# Editing a minibinder against guanylate kinase

An aspartate on one helix of the target, guanylate kinase from Pseudomonadota, stood out at this site: it met histidine, lysine and tyrosine side chains from the starting design, a minibinder of 75 residues. All structures and binding effects described here were computed, not measured in a laboratory.

Target sequence: MKDPKLFLVSAPSGAGKSSLIDAVLTSAKQSDLALELSISYTTRSPRKGESNGNQYFFISEEDFINKKNANFFLEHAEVHGNWYGTSVDFVESKLSSGINLILEIDVQGFRQINELDIKYESIFILPPSIYSLEERIKSRGDEDLEAINLRLKNAKDELAYANEYKHIIINDLFDDAERELFKIIAQEKQLNREKTEEVQQFLAQLLSY

Starting binder: DDDGPGSPAGRLRRAEARRRDRVYMPMFRILLKRAIKAMINGSLSEEDIMLTLEHAMKYARMAAQAARDAAADDD

Here is the predicted structure of the unmutated complex.
């Protein structure tokens, strides 16, 4: 049995990260691989169908600040006006129980953990094209042009950090991307040099747009 | 006789040593370093520094217990 690991997964908005993670969690269950998604603390309000302790631990901004100041979080970040943080104790408990843990975090959280003396694997998920990224961001339909442009800028800024991650996955064909992510989490993936060069050319195109 | 690295007892000792090294010690070091930095730069209240140190001590105790458990069959 391999030791459980921490898997940091980041993606720009619109790259399909959540769908891939959901699929990998299903595949892990079918393969009897102990894998869970970390439940973060957040200051945003629960959406319809969400409840405390299931999707997030929903807390007030005051509670978040108190926890941050007491070093309750391994990492924390502000994303689209709301705070998110990963509990030190949650991560410890899952790893100590033999459970592999996915941290769904943004680049801010990744860089905080990268400064820590803790072992992890890191994955950055790219959209299939700049057009698909723009289309997914624009598809929210209820935001004005300024909000859309800000989200596009933030997505481009995040892309600039993709090469700091150990693994980069292009989410073009969903089944292929899920398979790649699952192999990394199951600790079976080996670096494919041709894929790495192709990814670098693709990333350069995204950054130049 | 059944104390070799491949035995059930040996596997438990290695699991405890790995848990100490992979989980408890990193969490201890992270929290301790944050408390020390806050003491030096004055960035946190005394209460928050003490809470951070208490949290670090929890992991120090877990690491020490794991070390004792890893060593138990040598006695």
């Amino acid at each position: 049995m391999k030791d459980p690991k921490l898997f940091l997964v980041s993606a720009p908005s619109g790259a399909g990260k959540s769908s891939l993670i959901d699929a990998v969690l299903t595949s892990a269950k079918q393969s009897d691989l102990a894998l869970e998604l970390s439940i973060s603390y957040t200051t945003r309000s629960p959406r319809k169908g969400e409840s405390n302790g299931n999707q997030y631990f929903f807390i007030s901004e005051e509670d978040f600040i108190n926890k941050k100041n007491a070093n309750f979080f391994l990492e924390h970040a502000e994303v689209h006006g709301n705070w998110y943080g990963t509990s030190v104790d949650f991560v410890e408990s899952k790893l100590s129980s033999g459970i592999n843990l996915i941290l769904e975090i943004d680049v801010q959280g990744f860089r905080q953990i990268n400064e820590l003396d803790i072992k992890y694997e890191s994955i950055f998920i790219l959209p299939p094209s700049i057009y698909s990224l723009e289309e997914r961001i624009k598809s929210r339909g209820d935001e004005d042009l300024e909000a859309i442009n800000l989200r596009l800028k933030n997505a481009k800024d995040e892309l600039a950090y993709a090469n700091e991650y150990k693994h980069i996955i292009i989410n073009d064909l969903f089944d292929d991307a899920e398979r790649e992510l699952f192999k990394i989490i199951a600790q079976e993936k080996q670096l494919n040099r041709e894929k790495t060069e192709e990814v670098q050319q693709f990333l350069a195109q995204l950054l130049s747009y | 006789d059944d104390d070799g690295p491949g035995s059930p007892a040996g596997r438990l000792r290695r699991a405890e040593a790995r848990r100490r090294d992979r989980v408890y010690m990193p969490m201890f070091r992270i929290l301790l370093k944050r408390a020390i930095k806050a003491m030096i730069n004055g960035s946190l209240s005394e209460e928050d520094i003490m809470l951070t140190l208490e949290h670090a001590m929890k992991y120090a105790r877990m690491a020490a217990q794991a070390a004792r458990d890893a060593a138990a069959d040598d006695d």

Every edit was made in the binder, and each variant was compared with its parent, the best design so far.

## Isoleucine 30 to tyrosine

Ile30, on the binder's first helix, rested against target Leu116. Tyrosine there was predicted to diminish binding greatly. No reliable bound arrangement emerged, perhaps because the ring needed more room than the site offered.

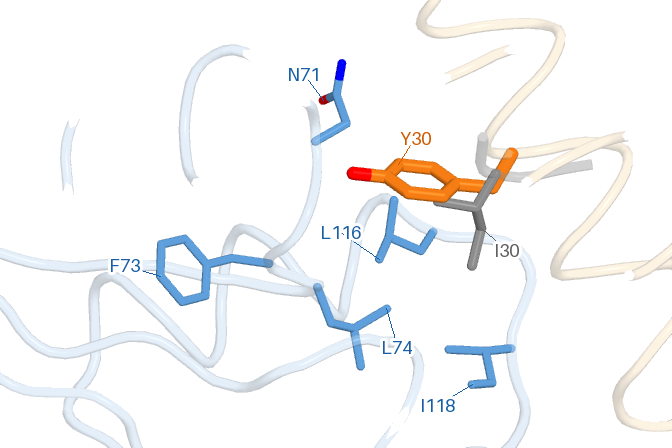
Isoleucine 30 to tyrosine, with the old side chain gray, the new one orange, and target residues including Leu116 and Ile118 blue. In every panel, a dashed line is a polar contact in that particular model; the text counts only contacts that most of the models share.

## Arginine 29 to histidine and tyrosine 59 to histidine

Arg29 formed a salt bridge with target Asp117. Tyr59, on the second helix, touched target Val88 and Glu92 and hydrogen-bonded to that prominent aspartate, Asp89. With both replaced by histidine, the variant was expected to be a weaker binder. His29 had no stable partner, while His59 kept Asp89 and Glu92 but lost Val88. Either loss could have contributed.

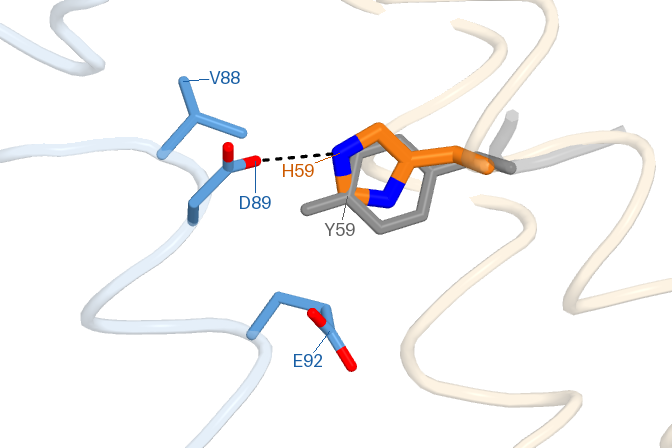
Tyrosine 59 to histidine, beside target Val88, Asp89 and Glu92.

## Arginine 18 to glutamate and arginine 34 to glycine

On the first helix, Arg18 paired with target Asp3, while Arg34 touched target Asn71 and hydrogen-bonded to the backbone of Phe73 and Leu74. The modelled interface deteriorated severely with these edits, leaving no credible complex. Glutamate may have repelled Asp3, and glycine may have loosened the helix besides removing contacts.

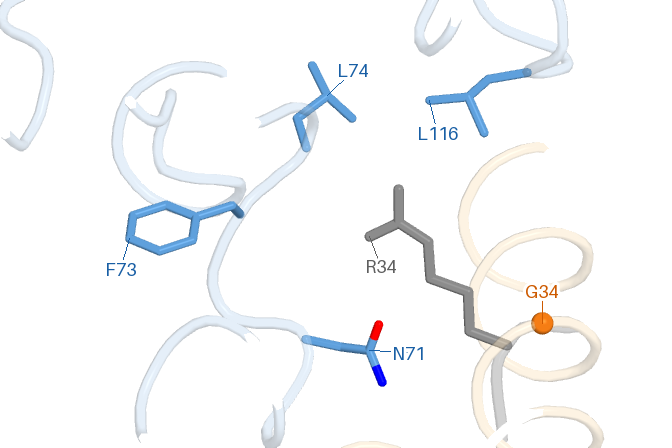
Arginine 34 to glycine, near target Asn71, Phe73 and Leu74.

## Aspartate 48 to glutamate and tyrosine 59 to proline

Both edits fell in the second helix, where Asp48 lay against target Asn69 and Tyr59 met target Val88, Asp89 and Glu92. The pair was computed to be highly unfavorable, and the binder's placement became uncertain. Proline interrupts helical hydrogen bonding, making it a plausible cause, though its effect was not isolated.

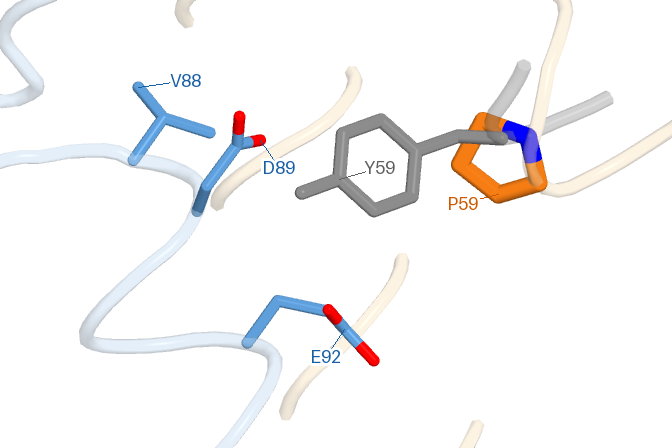
Tyrosine 59 to proline, with target Val88, Asp89 and Glu92.

## Arginine 34 to asparagine

This edit shortened the side chain that reached target Asn71 and the backbone of Phe73 and Leu74. It was predicted to be neutral, and the starting design remained the parent. Asn34 gave up the backbone bonds but touched and hydrogen-bonded to Asn71, while binder Val23 and Ile30 gained target Leu95 and Leu74, respectively. These gains may have offset the loss.

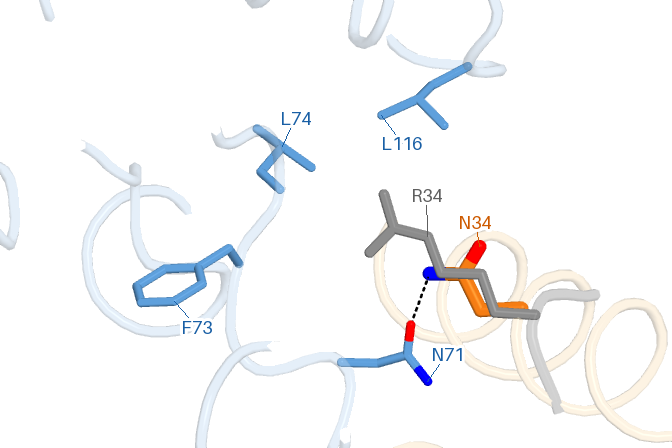
Arginine 34 to asparagine, beside target Asn71, Phe73 and Leu74.

## Valine 23 to glutamine and leucine 31 to asparagine

Along the first helix, Val23 leaned on target Glu92, and Leu31 only grazed target Asn71. A much weaker binder was expected from this pair of edits. No dependable complex was found, possibly because polar amides are costlier to bury than the hydrocarbon side chains they replaced.

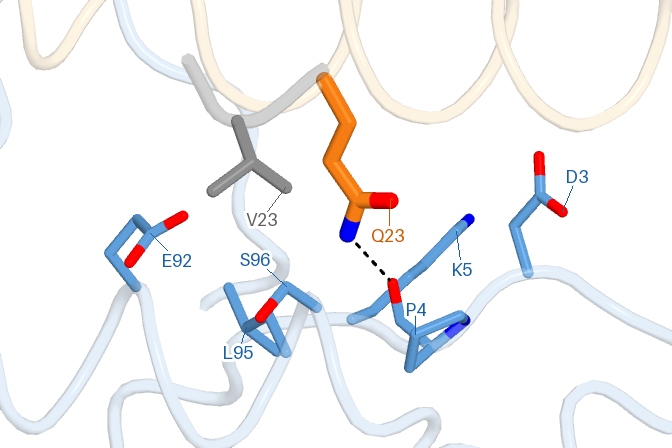
Valine 23 to glutamine, near target Glu92, Leu95 and Ser96.

## Methionine 27 to phenylalanine and aspartate 48 to asparagine

Met27, on the first helix, sat among target Val88, Val91, Glu92 and Ile118, while Asp48 touched target Asn69. Together the edits were predicted to boost binding, and this variant became the parent.

Both new residues kept their predecessors' partners. Elsewhere, binder Arg19, Arg20 and Val23 gained target Pro4, Ser96 and Leu95, respectively, although Arg18 lost its salt bridge. A rigid ring may have filled the largely hydrophobic patch better, or removing a negative charge may have suited this acidic surface. The two effects could not be separated.

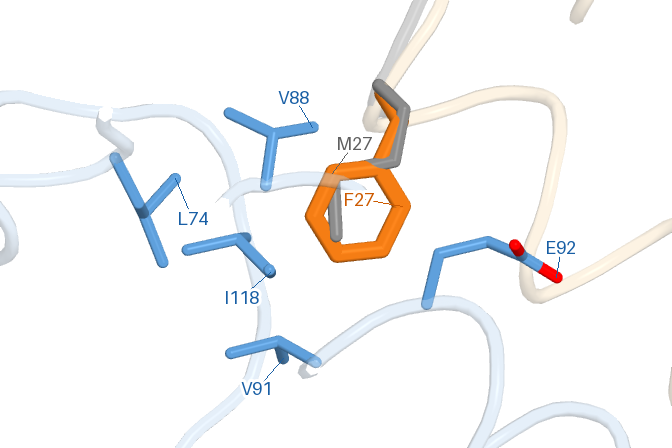
Methionine 27 to phenylalanine, among target Val88, Val91, Glu92 and Ile118.

## Leucine 44 to serine and tyrosine 59 to asparagine

Leu44, in the loop between the binder's helices, touched target Asn69, and Tyr59 spanned target Val88, Asp89 and Glu92. The edits were predicted to be strongly deleterious. The binder found no convincing position, perhaps because both small polar replacements offered too little surface for packing.

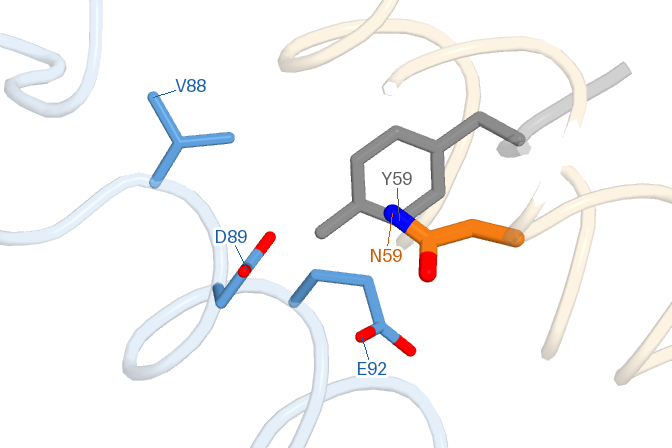
Tyrosine 59 to asparagine, beside target Val88, Asp89 and Glu92.

## Phenylalanine 27 to lysine

Lysine replaced the ring lying among target Val88, Val91, Glu92 and Ile118. The modelled interface deteriorated sharply, with no trustworthy arrangement remaining. Burying a charge among hydrophobic residues probably cost more than pairing with Glu92 could repay.

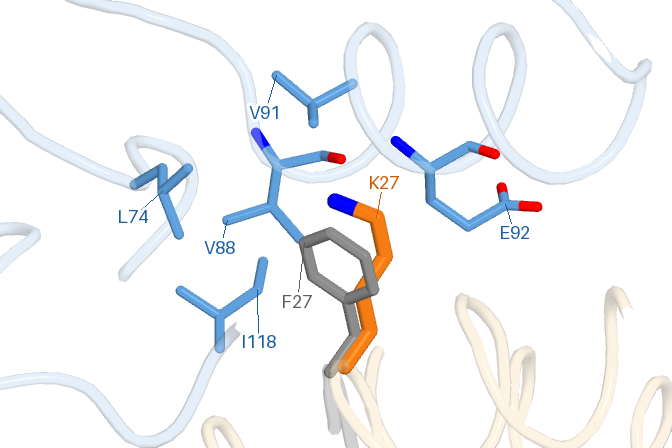
Phenylalanine 27 to lysine, among target Val88, Val91, Glu92 and Ile118.

## Arginine 34 to histidine and asparagine 48 to valine

Arg34 engaged target Asn71, Phe73 and Leu74, and Asn48 met target Asn69. This combination was computed to be very unfavorable and gave no reliable contacts to inspect. Since asparagine had been tolerated at position 34, losing arginine seemed an incomplete explanation. Histidine may have fitted poorly, or branched valine may have suited neither the second helix nor its polar neighbor.

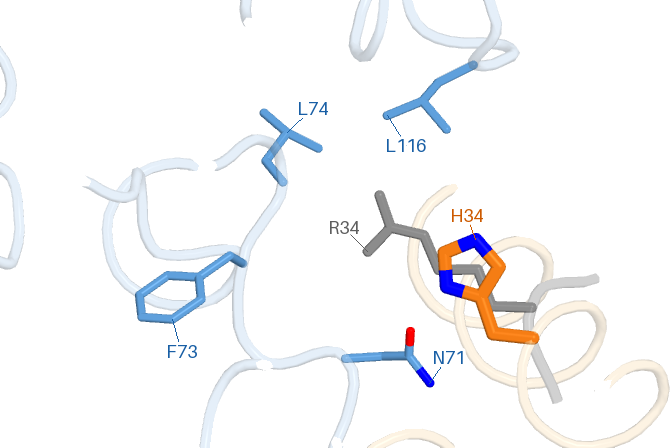
Arginine 34 to histidine, near target Asn71, Phe73 and Leu74.

## Leucine 51 to tyrosine and tyrosine 59 to asparagine

On the second helix, Leu51 covered target Ala70, while Tyr59 met target Val88, Asp89 and Glu92. The edits were predicted to diminish binding drastically, and no well-defined complex resulted. Asparagine 59 had now appeared in two poor variants, suggesting that the ring mattered, but crowding by Tyr51 was also possible.

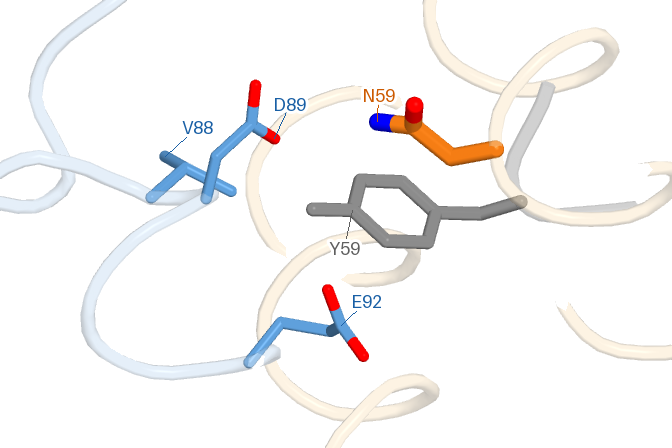
Tyrosine 59 to asparagine, with target Val88, Asp89 and Glu92.

## Leucine 12 to threonine and arginine 19 to lysine

In the first helix, Leu12 had no lasting target contact, and Arg19 lay against target Pro4 and Gly98. The modelled interface held about level, and neither edit was kept. Thr12 also lacked a partner, while Lys19 touched target Ser96 and bonded to its backbone. This edge of the site apparently accommodated either flexible, positive side chain.

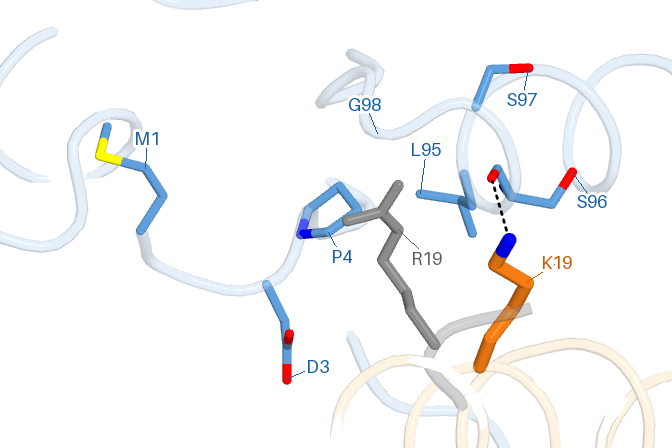
Arginine 19 to lysine, near target Pro4, Ser96 and Gly98.

## Phenylalanine 27 to leucine

Leucine took the place of the ring contacting target Val88, Val91, Glu92 and Ile118. The edit was predicted to be roughly neutral, so phenylalanine stayed. Leu27 reached only Val88 and Glu92, but binder Arg18 regained its salt bridge with target Asp3. Set beside the lysine result, this suggested that hydrophobicity mattered more here than aromaticity.

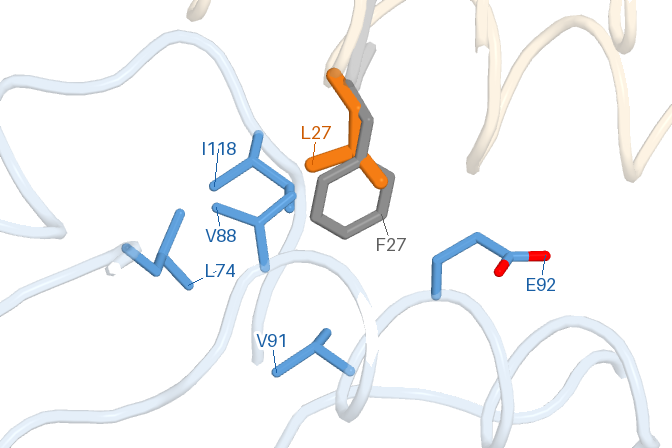
Phenylalanine 27 to leucine, among target Val88, Val91, Glu92 and Ile118.

## Arginine 22 to lysine

Arg22, on the first helix, formed a salt bridge with target Asp3. The lysine variant was expected to bind about as well as the parent and was not carried forward. Lys22 preserved the bridge, so either positive group seemed sufficient.

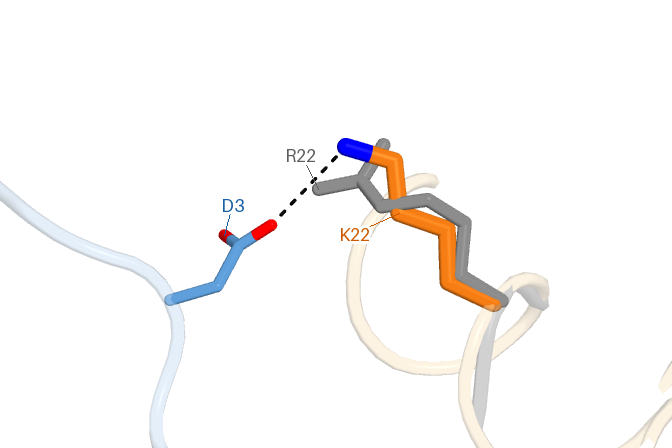
Arginine 22 to lysine, beside target Asp3.

## Proline 26 to threonine

Pro26 lay within the first helix and only brushed target Asp117. Threonine was computed to be favorable, making this variant the parent. Thr26 settled against target Ile118, and binder Arg34 added packing with target Leu74, although Tyr59 lost target Val88. The gain may have come from the new contacts or from restoring the backbone hydrogen-bond donor that proline lacks.

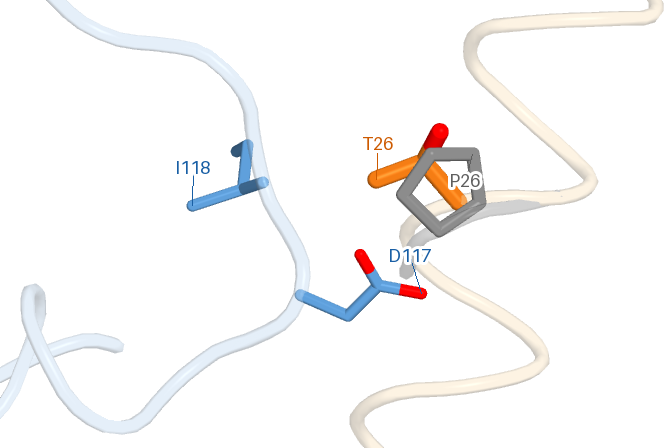
Proline 26 to threonine, beside target Asp117 and Ile118.

## Threonine 26 to methionine and leucine 51 to methionine

Thr26 touched target Ile118, and Leu51 touched target Ala70. Predicted binding changed little, and the parent was retained. Each methionine kept the same partner, while binder Phe27 lost Ile118, so the longer side chains may simply have redistributed the packing.

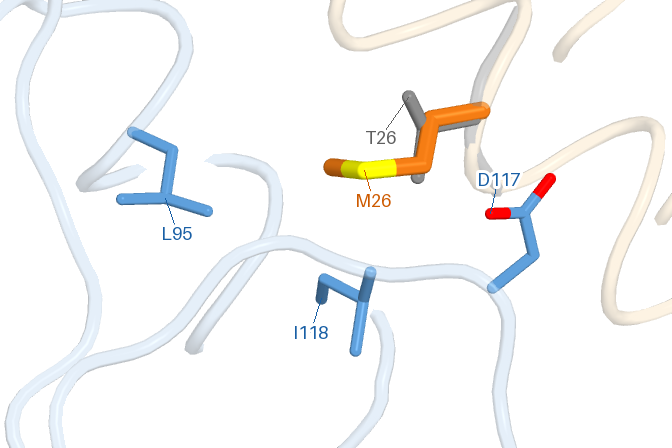
Threonine 26 to methionine, near target Leu95, Asp117 and Ile118.

## The resulting design

The best design carried three edits: proline 26 to threonine, methionine 27 to phenylalanine and aspartate 48 to asparagine. It was expected to be a far stronger binder than the starting design, and its interface was modelled with confidence.

Final binder: DDDGPGSPAGRLRRAEARRRDRVYMTFFRILLKRAIKAMINGSLSEENIMLTLEHAMKYARMAAQAARDAAADDD

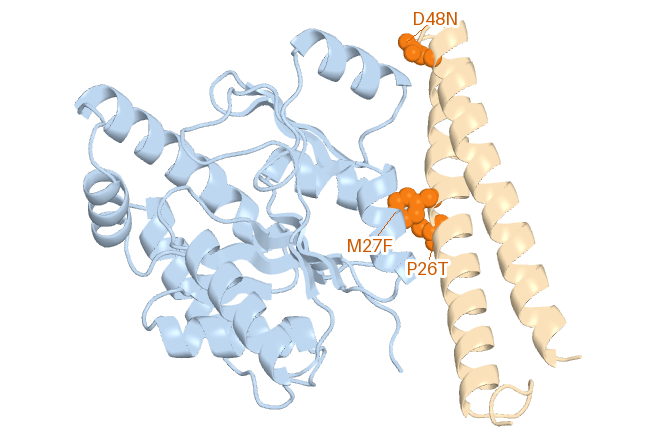
The whole final complex, with the target pale blue, the binder pale orange, and side chains that differ from the start as orange spheres.

## What this target wanted from a binder

On the binder's first helix, the predictions favored phenylalanine or leucine at position 27, facing the target's hydrophobic patch around Val88. Val23, Ile30 and Leu31 supplied nonpolar packing around it, and threonine was preferred to proline at 26. Positive side chains at 22 and 29 met target Asp3 and Asp117, while position 34 accepted arginine or asparagine, each making hydrogen bonds.

On the second helix, the favored design kept His55, Lys58 and Tyr59 around target Asp89. Binder Asn48, Leu51 and Thr52, with Leu44 from the loop, covered the target from Asn69 to Asn71.

The predictions argued most directly against lysine at 27 and tyrosine at 30. Less certainly, because the edits came in pairs, they discouraged replacing Tyr59, making positions 23 and 31 polar, and placing glycine or histidine at 34.